# Reshaping a nanobody against an acyl carrier protein

Let's begin with the surface our binder covers. The target is an acyl carrier protein from Alphaproteobacteria, and the site combines helices with neighboring loops, where aliphatic and aromatic side chains lie among many acidic ones.

Here is the target: MASVEEEIYDIVSDKADVPREKLEREARLDDLEIESLDIVEIIFAIEEKFDIQIPYNANDQEMEFETVGHVVDAVKKVIEEQT

And here is the starting nanobody: QVQLVESGGGLVQPGGSLRLSCAASGFPDDEFGNYILGWFRQAPGQGLEAVAAIDGSGGSTYYADSVKGRFTISRDNSKNTLYLQMNSLRAEDTAVYYCAAKDIGGGKYRIIFDYWGQGTLVTVSS

This is the structural model for those sequences.
């Protein structure tokens, strides 16, 4: 059974064209060469996958990401709040 | 002060087309291109849904799967304007549509859009 974390890794790999083996919680987005539009696209795909709405207009520090683990944690929090 | 104003909403039949515009003001003429722009929508009783995004030059675009192949995002940086061409409209496209702008320099991996319009209503109904 794929976990939420594993599904997010699949989305990041697909949308940002990053080798799946480079994805782990500690991986930094800038080291993976993910661009600003890529992160927007990744979040769109996550919203569709999990049927959630991620806040694009919230002034929340958890929506500023440095690592893949930050993305995973923010998404898990939104899933818990909206399902 | 930066302002975004949407226009072009209205009532349209299923299968029809509509073009939204977003006029931006308060940007210096040569700085509009430093922003990622996006269209978002909110159906009655629903949360905010991302629709499409476009990079500063217009060279890269992204679409939600629900609109892919039907909607086209574009921008004209000489007119400080963002567009959304909506074709093959469906009842589920009914929503208030918002344009938004994200400053690339404010944090590359920030997903927050800094400026938002007031919205324009699109109703798809027979």
């Amino acid at each position: 059974m794929a976990s939420v974390e594993e599904e997010i890794y699949d989305i990041v790999s697909d949308k940002a064209d990053v080798p799946r083996e480079k994805l782990e919680r500690e991986a930094r987005l800038d080291d993976l060469e993910i661009e600003s539009l890529d992160i927007v696209e990744i979040i769109f795909a996550i919203e569709e996958k999990f049927d959630i709405q991620i806040p694009y207009n919230a002034n929340d520090q958890e929506m500023e990401f440095e690592t893949v683990g930050h993305v995973v944690d923010a998404v898990k929090k939104v899933i818990e709040e909206q399902t | 002060q930066v302002q975004l104003v949407e226009s072009g909403g209205g009532l349209v039949q299923p299968g029809g087309s509509l073009r939204l515009s977003c006029a931006a003001s308060g940007f210096p003429d040569d700085e509009f291109g430093n922003y990622i722009l996006g269209w978002f929508r909110q159906a009655p009783g629903q949360g905010l849904e991302a629709v499409a995004a476009i990079d500063g030059s217009g060279g890269s675009t992204y679409y939600a799967d629900s609109v892919k192949g039907r909607f086209t995002i574009s921008r004209d940086n000489s007119k400080n304007t963002l567009y959304l061409q909506m074709n093959s409209l469906r009842a589920e496209d009914t929503a208030v549509y918002y344009c938004a702008a994200k400053d690339i320099g404010g944090g590359k991996y920030r997903i927050i859009f800094d400026y938002w319009g007031q919205g324009t209503l699109v109703t798809v109904s027979s």

Numbering runs sequentially along each chain, not by an antibody scheme. The binder's third variable loop, CDR3, lays Tyr109, Ile111 and Phe113 along the target, forming backbone hydrogen bonds with target Phe65, Met63 and Tyr56. CDR1 covers target Ser36 and Leu37, while CDR2 and the framework meet target Phe44.

Every structure and every effect on binding here is computed rather than measured. Each variant adds mutations to the running best, initially this starting nanobody.

## Asn34Gly/Lys102Phe/Tyr109Phe/Ile112Thr

With these four mutations, the modelled interface deteriorates. The variant cannot be placed reliably, so we have only the old contacts to reason from. Binder Lys102 hydrogen-bonds to target Ser36, and binder Tyr109 to the backbone of target Leu29, Asp30 and Ile34. Phenylalanine side chains cannot make those bonds, which may contribute.

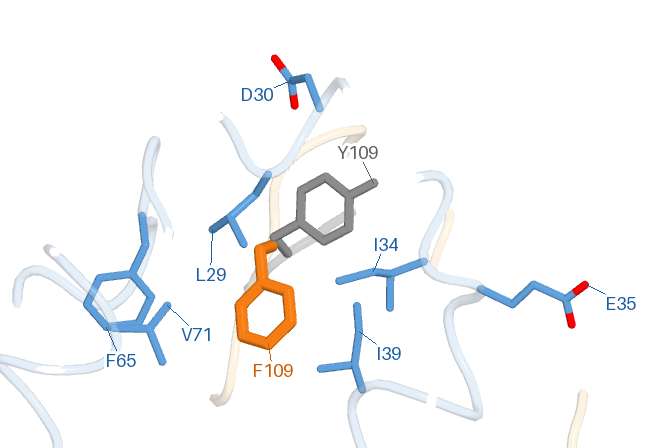
Tyr109Phe near target Leu29, Asp30 and Ile34, with the old side chain gray, the new one orange and target residues blue. The close-ups each come from a single predicted structure, whose polar contacts are dashed; the text counts only contacts that most of the models share.

## Ile54Trp/Tyr62Asn/Lys108Glu/Phe113Met

Predicted affinity falls sharply for this set, and again no trustworthy pose emerges. In the starting design, binder Lys108 forms a salt bridge with target Glu35, so glutamate could turn attraction into repulsion. Aromatic rings that rest on target Phe44 and Val40 also disappear, so we cannot single out a cause.

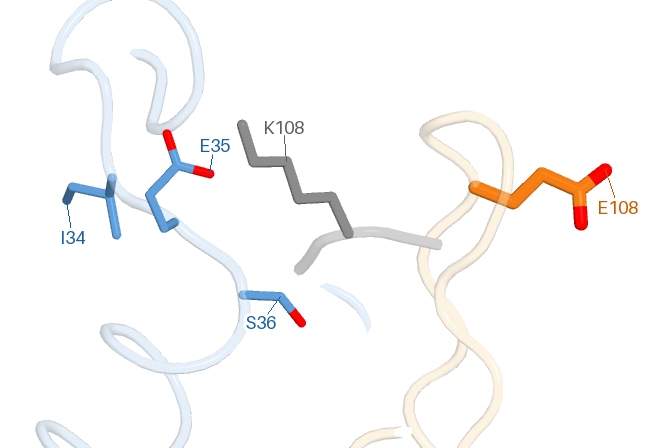
Lys108Glu, laid onto the earlier design's pose, beside target Ile34, Glu35 and Ser36.

## Ile111Val

Shortening this CDR3 side chain leaves predicted affinity about level. Valine gives up target Ile39 and picks up Tyr56, while keeping Ile43, Met63 and Phe65. This hydrophobic patch seems to accept either residue. The starting design remains the running best.

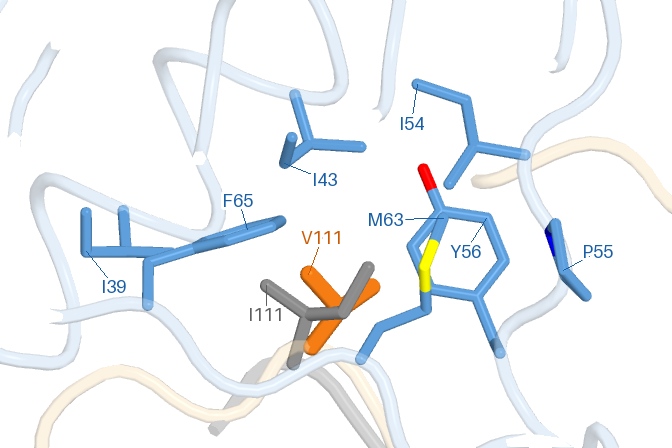
Ile111Val among target Ile39, Ile43, Tyr56, Met63 and Phe65.

## Ser60Lys/Tyr62Asn/Ile111Val/Ile112Gly

The modelled interface improves, and this variant becomes the running best. In CDR2, Lys60 lies against target Leu37 and forms a salt bridge with Asp38, which serine did not reach. Binder Asn62 still meets target Glu41 and Phe44.

In CDR3, Gly112 surrenders isoleucine's packing, but its backbone and that of Val111 now hydrogen-bond to target Glu62, which also pairs with binder Arg110. Binder Phe113 trades packing against target Tyr56 for a backbone bond to target Ala58. Glycine may let the loop settle differently, though its contribution is not isolated.

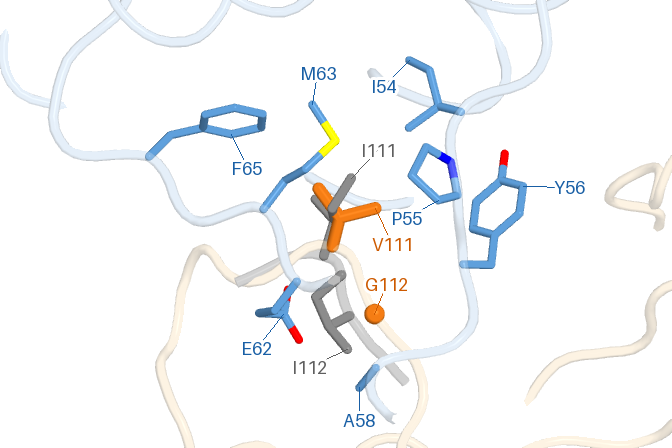
Ile111Val/Ile112Gly with target Tyr56, Ala58, Glu62 and Met63.

## Lys102Ala

Trimming this CDR3 lysine has a negative predicted effect. Its hydrogen bond to target Ser36 disappears, alanine finds no lasting contact, and binder Lys108 stops resting on target Glu35 and Ser36. Either the bond or the side chain's bulk could matter.

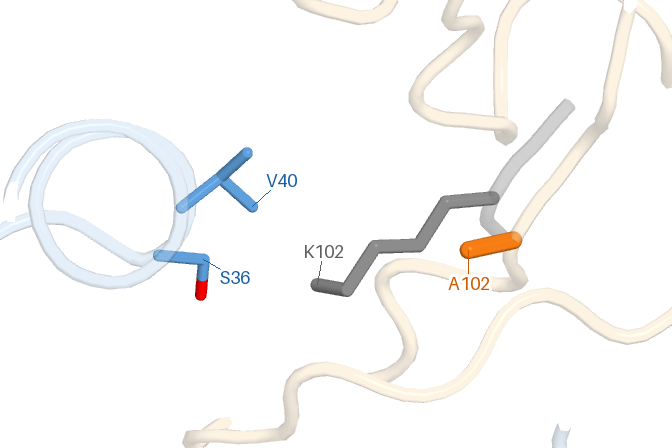
Lys102Ala beside target Ser36 and Val40.

## Gly106Lys

Predicted affinity rises with this CDR3 mutation, and we carry it forward. Glycine has no regular partner, and lysine only grazes target Glu64. An extra positive charge near an acidic surface is a plausible explanation, since electrostatic attraction needs no close contact.

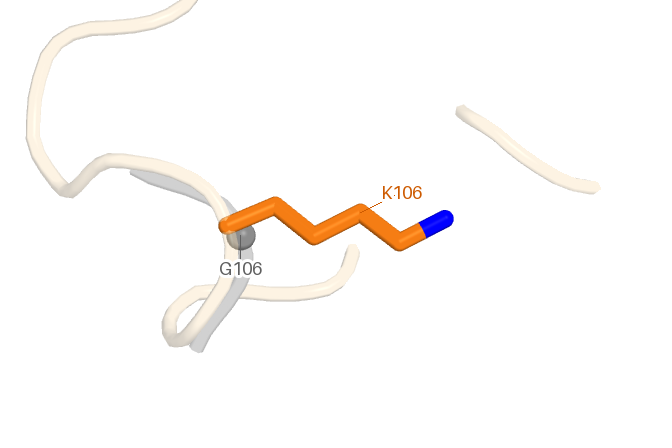
Gly106Lys, with no target residue close enough to draw.

## Asp30Gly

Removing the binder's Asp30, in CDR1, is roughly neutral in the prediction, so we keep the running best. Neither residue engages the target. Apparently, making the binder less negative does not help at every position.

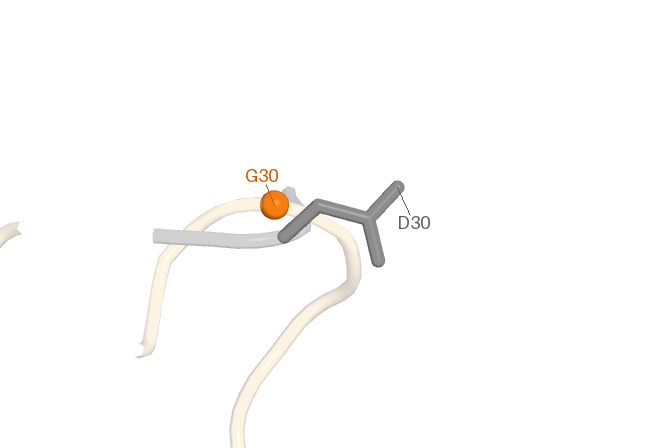
Asp30Gly on the binder, with no target residue in drawing range.

## Tyr35Phe

The modelled interface holds about steady when this CDR1 ring loses its hydroxyl. Neither ring makes a persistent target contact, and the mutation is not kept.

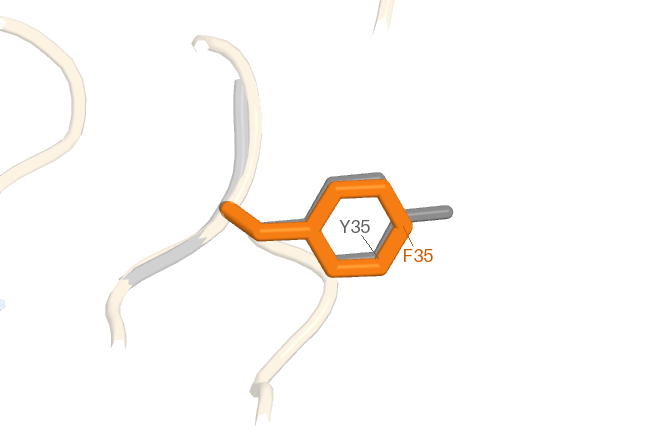
Tyr35Phe, with the target too distant to be drawn.

## Lys106Glu/Tyr109His/Val111Leu/Asp114Pro

Together, these CDR3 mutations have a strongly negative predicted effect. His109 hydrogen-bonds to target Asp30 and Phe65, but loses tyrosine's bonds to the backbone of target Leu29, Asp30 and Ile34. Binder Pro114, lacking an amide hydrogen, loses the backbone bond to target Asn59. Binder Glu106 reverses the charge we just added, while Leu111 retains most of valine's packing. Several losses may add up.

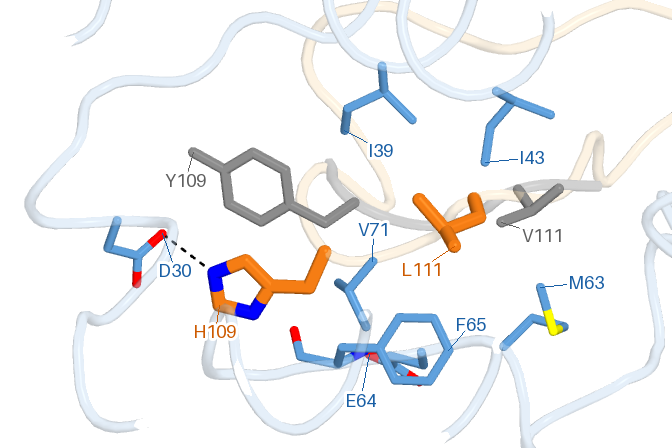
Tyr109His/Val111Leu with target Asp30, Ile43, Met63 and Phe65.

## Thr61Ile/Asn62Arg/Gly107Thr/Arg110His

Here the modelled interface deteriorates greatly. In CDR2, Arg62 brings positive charge close to target Lys15, and in CDR3, His110 loses the salt bridge to target Glu62. Both are plausible costs, whereas the other two positions had only glancing contacts to lose.

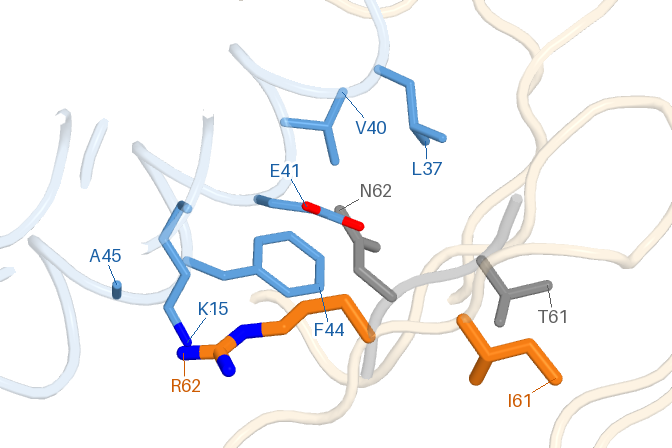
Thr61Ile/Asn62Arg near target Lys15, Leu37, Glu41 and Phe44.

## Thr61Asn/Ile104Thr/Arg110Trp/Phe113Glu

This combination brings a steep fall in predicted affinity, and its pose is uncertain. In the running best, binder Arg110 pairs with target Glu62, and binder Phe113 leans on target Val40. Removing that positive charge and putting a carboxylate by a hydrophobic residue probably both suit the site poorly.

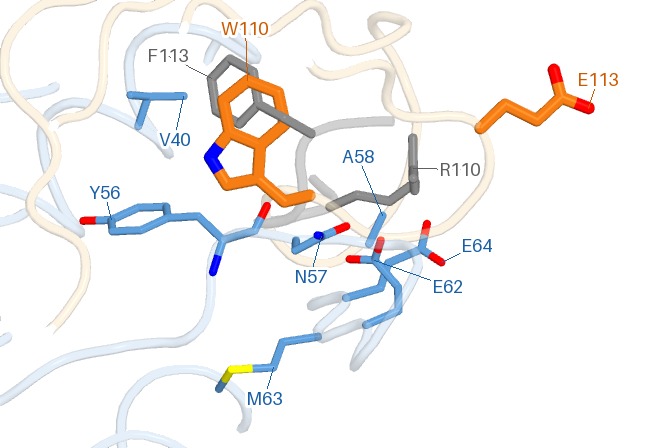
Arg110Trp/Phe113Glu, laid onto the earlier design's pose, near target Val40, Tyr56 and Glu62.

## Leu37Met/Gly59Ser/Thr61Ala/Lys102Leu

The predicted effect is positive, giving us a new running best. Binder Met37 and Ser59 make no consistent target contact, and Ala61, like threonine, just brushes target Leu37. Binder Leu102 gives up the bond to target Ser36 and lightly touches target Val40. Elsewhere, binder Leu48 gains a backbone bond to target Gln53, and binder Ala53 and Tyr109 settle against target Phe44 and Phe65.

So the hydrogen bond from position 102 is dispensable here. Perhaps leucine supplies bulk that alanine lacks, but the four mutations share the credit.

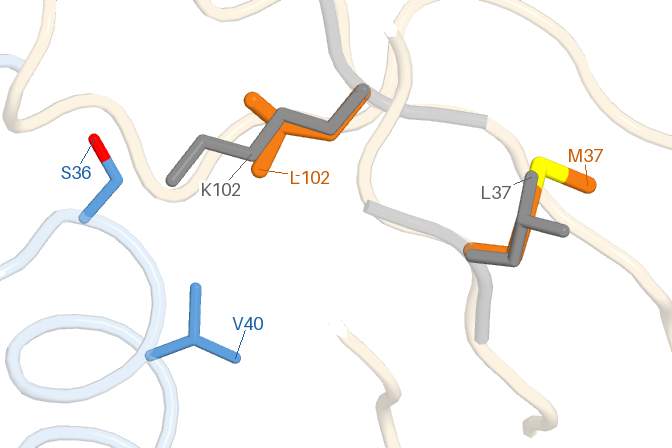
The binder's Leu37Met/Lys102Leu, with target Ser36 and Val40.

## Lys108Gln

Predicted affinity hardly moves with this CDR3 mutation, so lysine stays. In the running best, position 108 holds target Ser36 through its backbone, a bond that glutamine preserves.

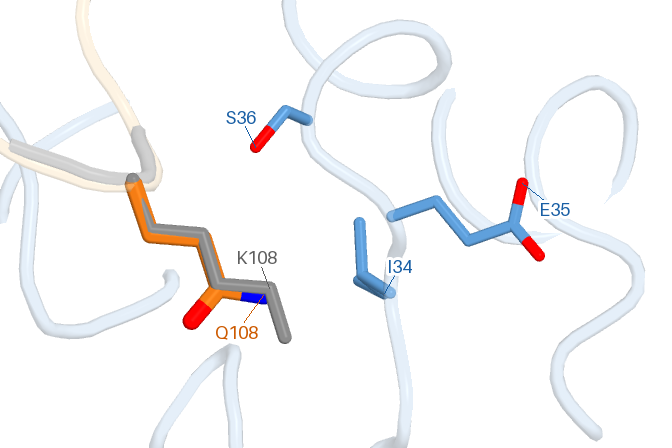
Lys108Gln beside target Ile34, Glu35 and Ser36.

## Asp114Ser

With this single CDR3 mutation, predicted affinity falls a long way. The backbone bond to target Asn59 survives, although binder Leu48 loses its bond to target Gln53. The contacts do not explain so large a drop.

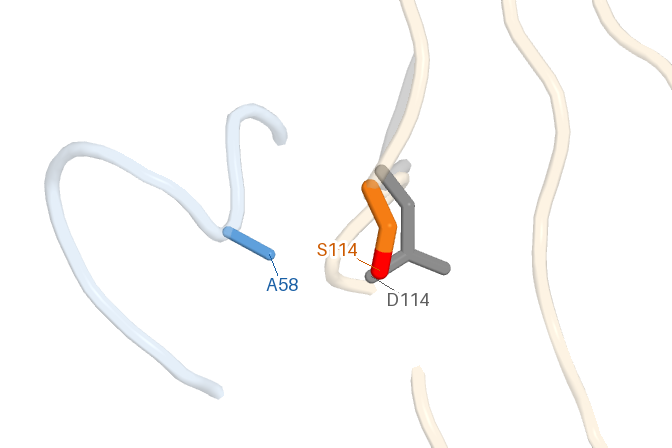
Asp114Ser next to target Ala58.

## Asp55Tyr/Gly107His/Lys108Asn/Asp114Gln

The modelled interface deteriorates severely, leaving no dependable pose. Replacing binder Asp114 is a suspect, given what we just saw. Tyrosine might also crowd the spot where CDR2's Asp55 rests on target Leu37.

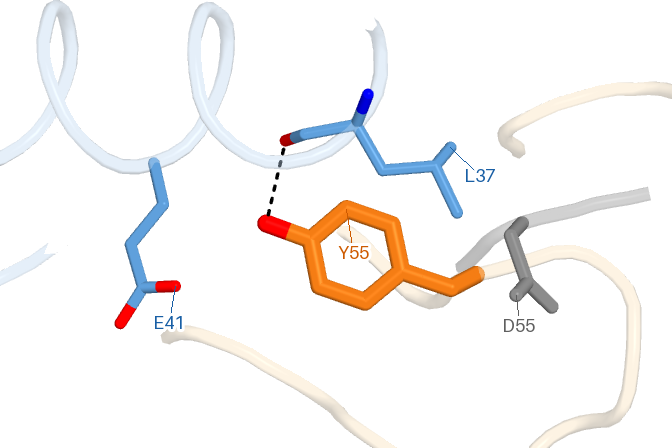
Asp55Tyr near target Leu37 and Glu41.

## Asp55Glu/Lys60Arg/Tyr109Arg/Val111Ile

For this variant, the predicted effect is large and negative. The two CDR2 replacements preserve their contacts, while binder Ile111 loses target Ile43. Binder Arg109 keeps the backbone pairing with target Phe65 but lacks tyrosine's bonds to the backbone of target Leu29, Asp30 and Ile34. That loss is a likely contributor, though tyrosine is never replaced alone.

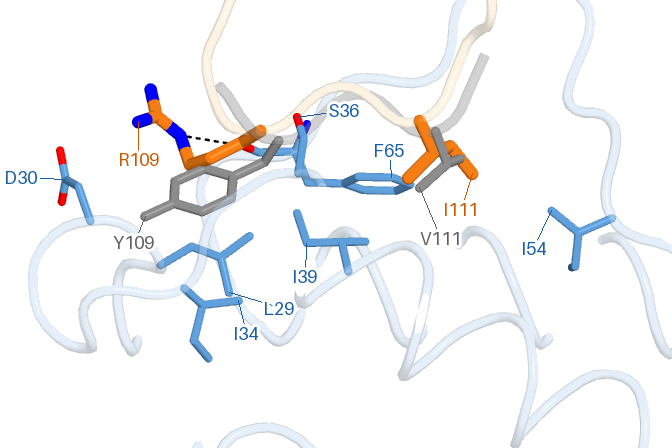
Tyr109Arg/Val111Ile among target Leu29, Asp30, Ile34, Ile39 and Phe65.

## What this target wants

The overall best is the variant that added Leu37Met/Gly59Ser/Thr61Ala/Lys102Leu to Ser60Lys/Tyr62Asn/Ile111Val/Ile112Gly and Gly106Lys. Its interface is confidently modelled, and its predicted affinity is far above that of the start.

Here is its sequence: QVQLVESGGGLVQPGGSLRLSCAASGFPDDEFGNYIMGWFRQAPGQGLEAVAAIDGSGSKANYADSVKGRFTISRDNSKNTLYLQMNSLRAEDTAVYYCAALDIGKGKYRVGFDYWGQGTLVTVSS

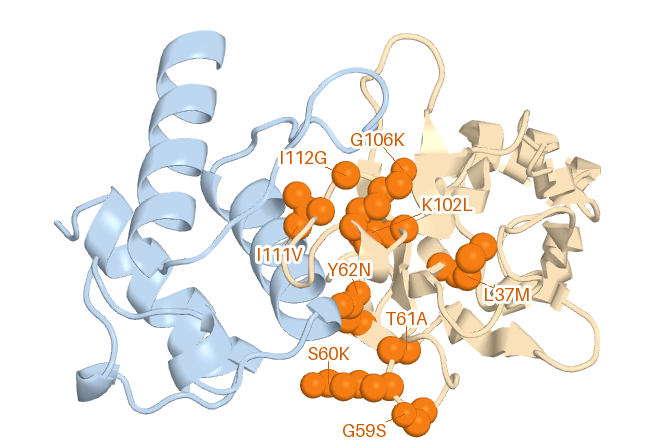
The final complex, with the target pale blue, the binder pale orange and side chains that differ from the start as orange spheres.

The predictions favor a CDR3 that pairs its backbone with target Phe65, Met63, Tyr56 and Ala58. Along that loop, they favor tyrosine at 109 to reach the target's backbone, valine or isoleucine at 111 for the hydrophobic patch, and arginine at 110 facing target Glu62. Binder Gly112, Phe113 and Leu102 belong to this arrangement, though none is tested alone. Single mutations support lysine at 106, aspartate at 114 and something larger than alanine at 102.

Outside CDR3, the favored design places Lys60 by target Asp38 and a neutral Asn62 by target Glu41 and Phe44, while framework Phe40 and Trp116 cover target Tyr56.

The predictions argue against replacing binder Tyr109 or Asp114 and, more tentatively, against acids at 106, 108 or 113. They favor positive charge where it faces the target's acidic side chains, and away from the target's own Lys15.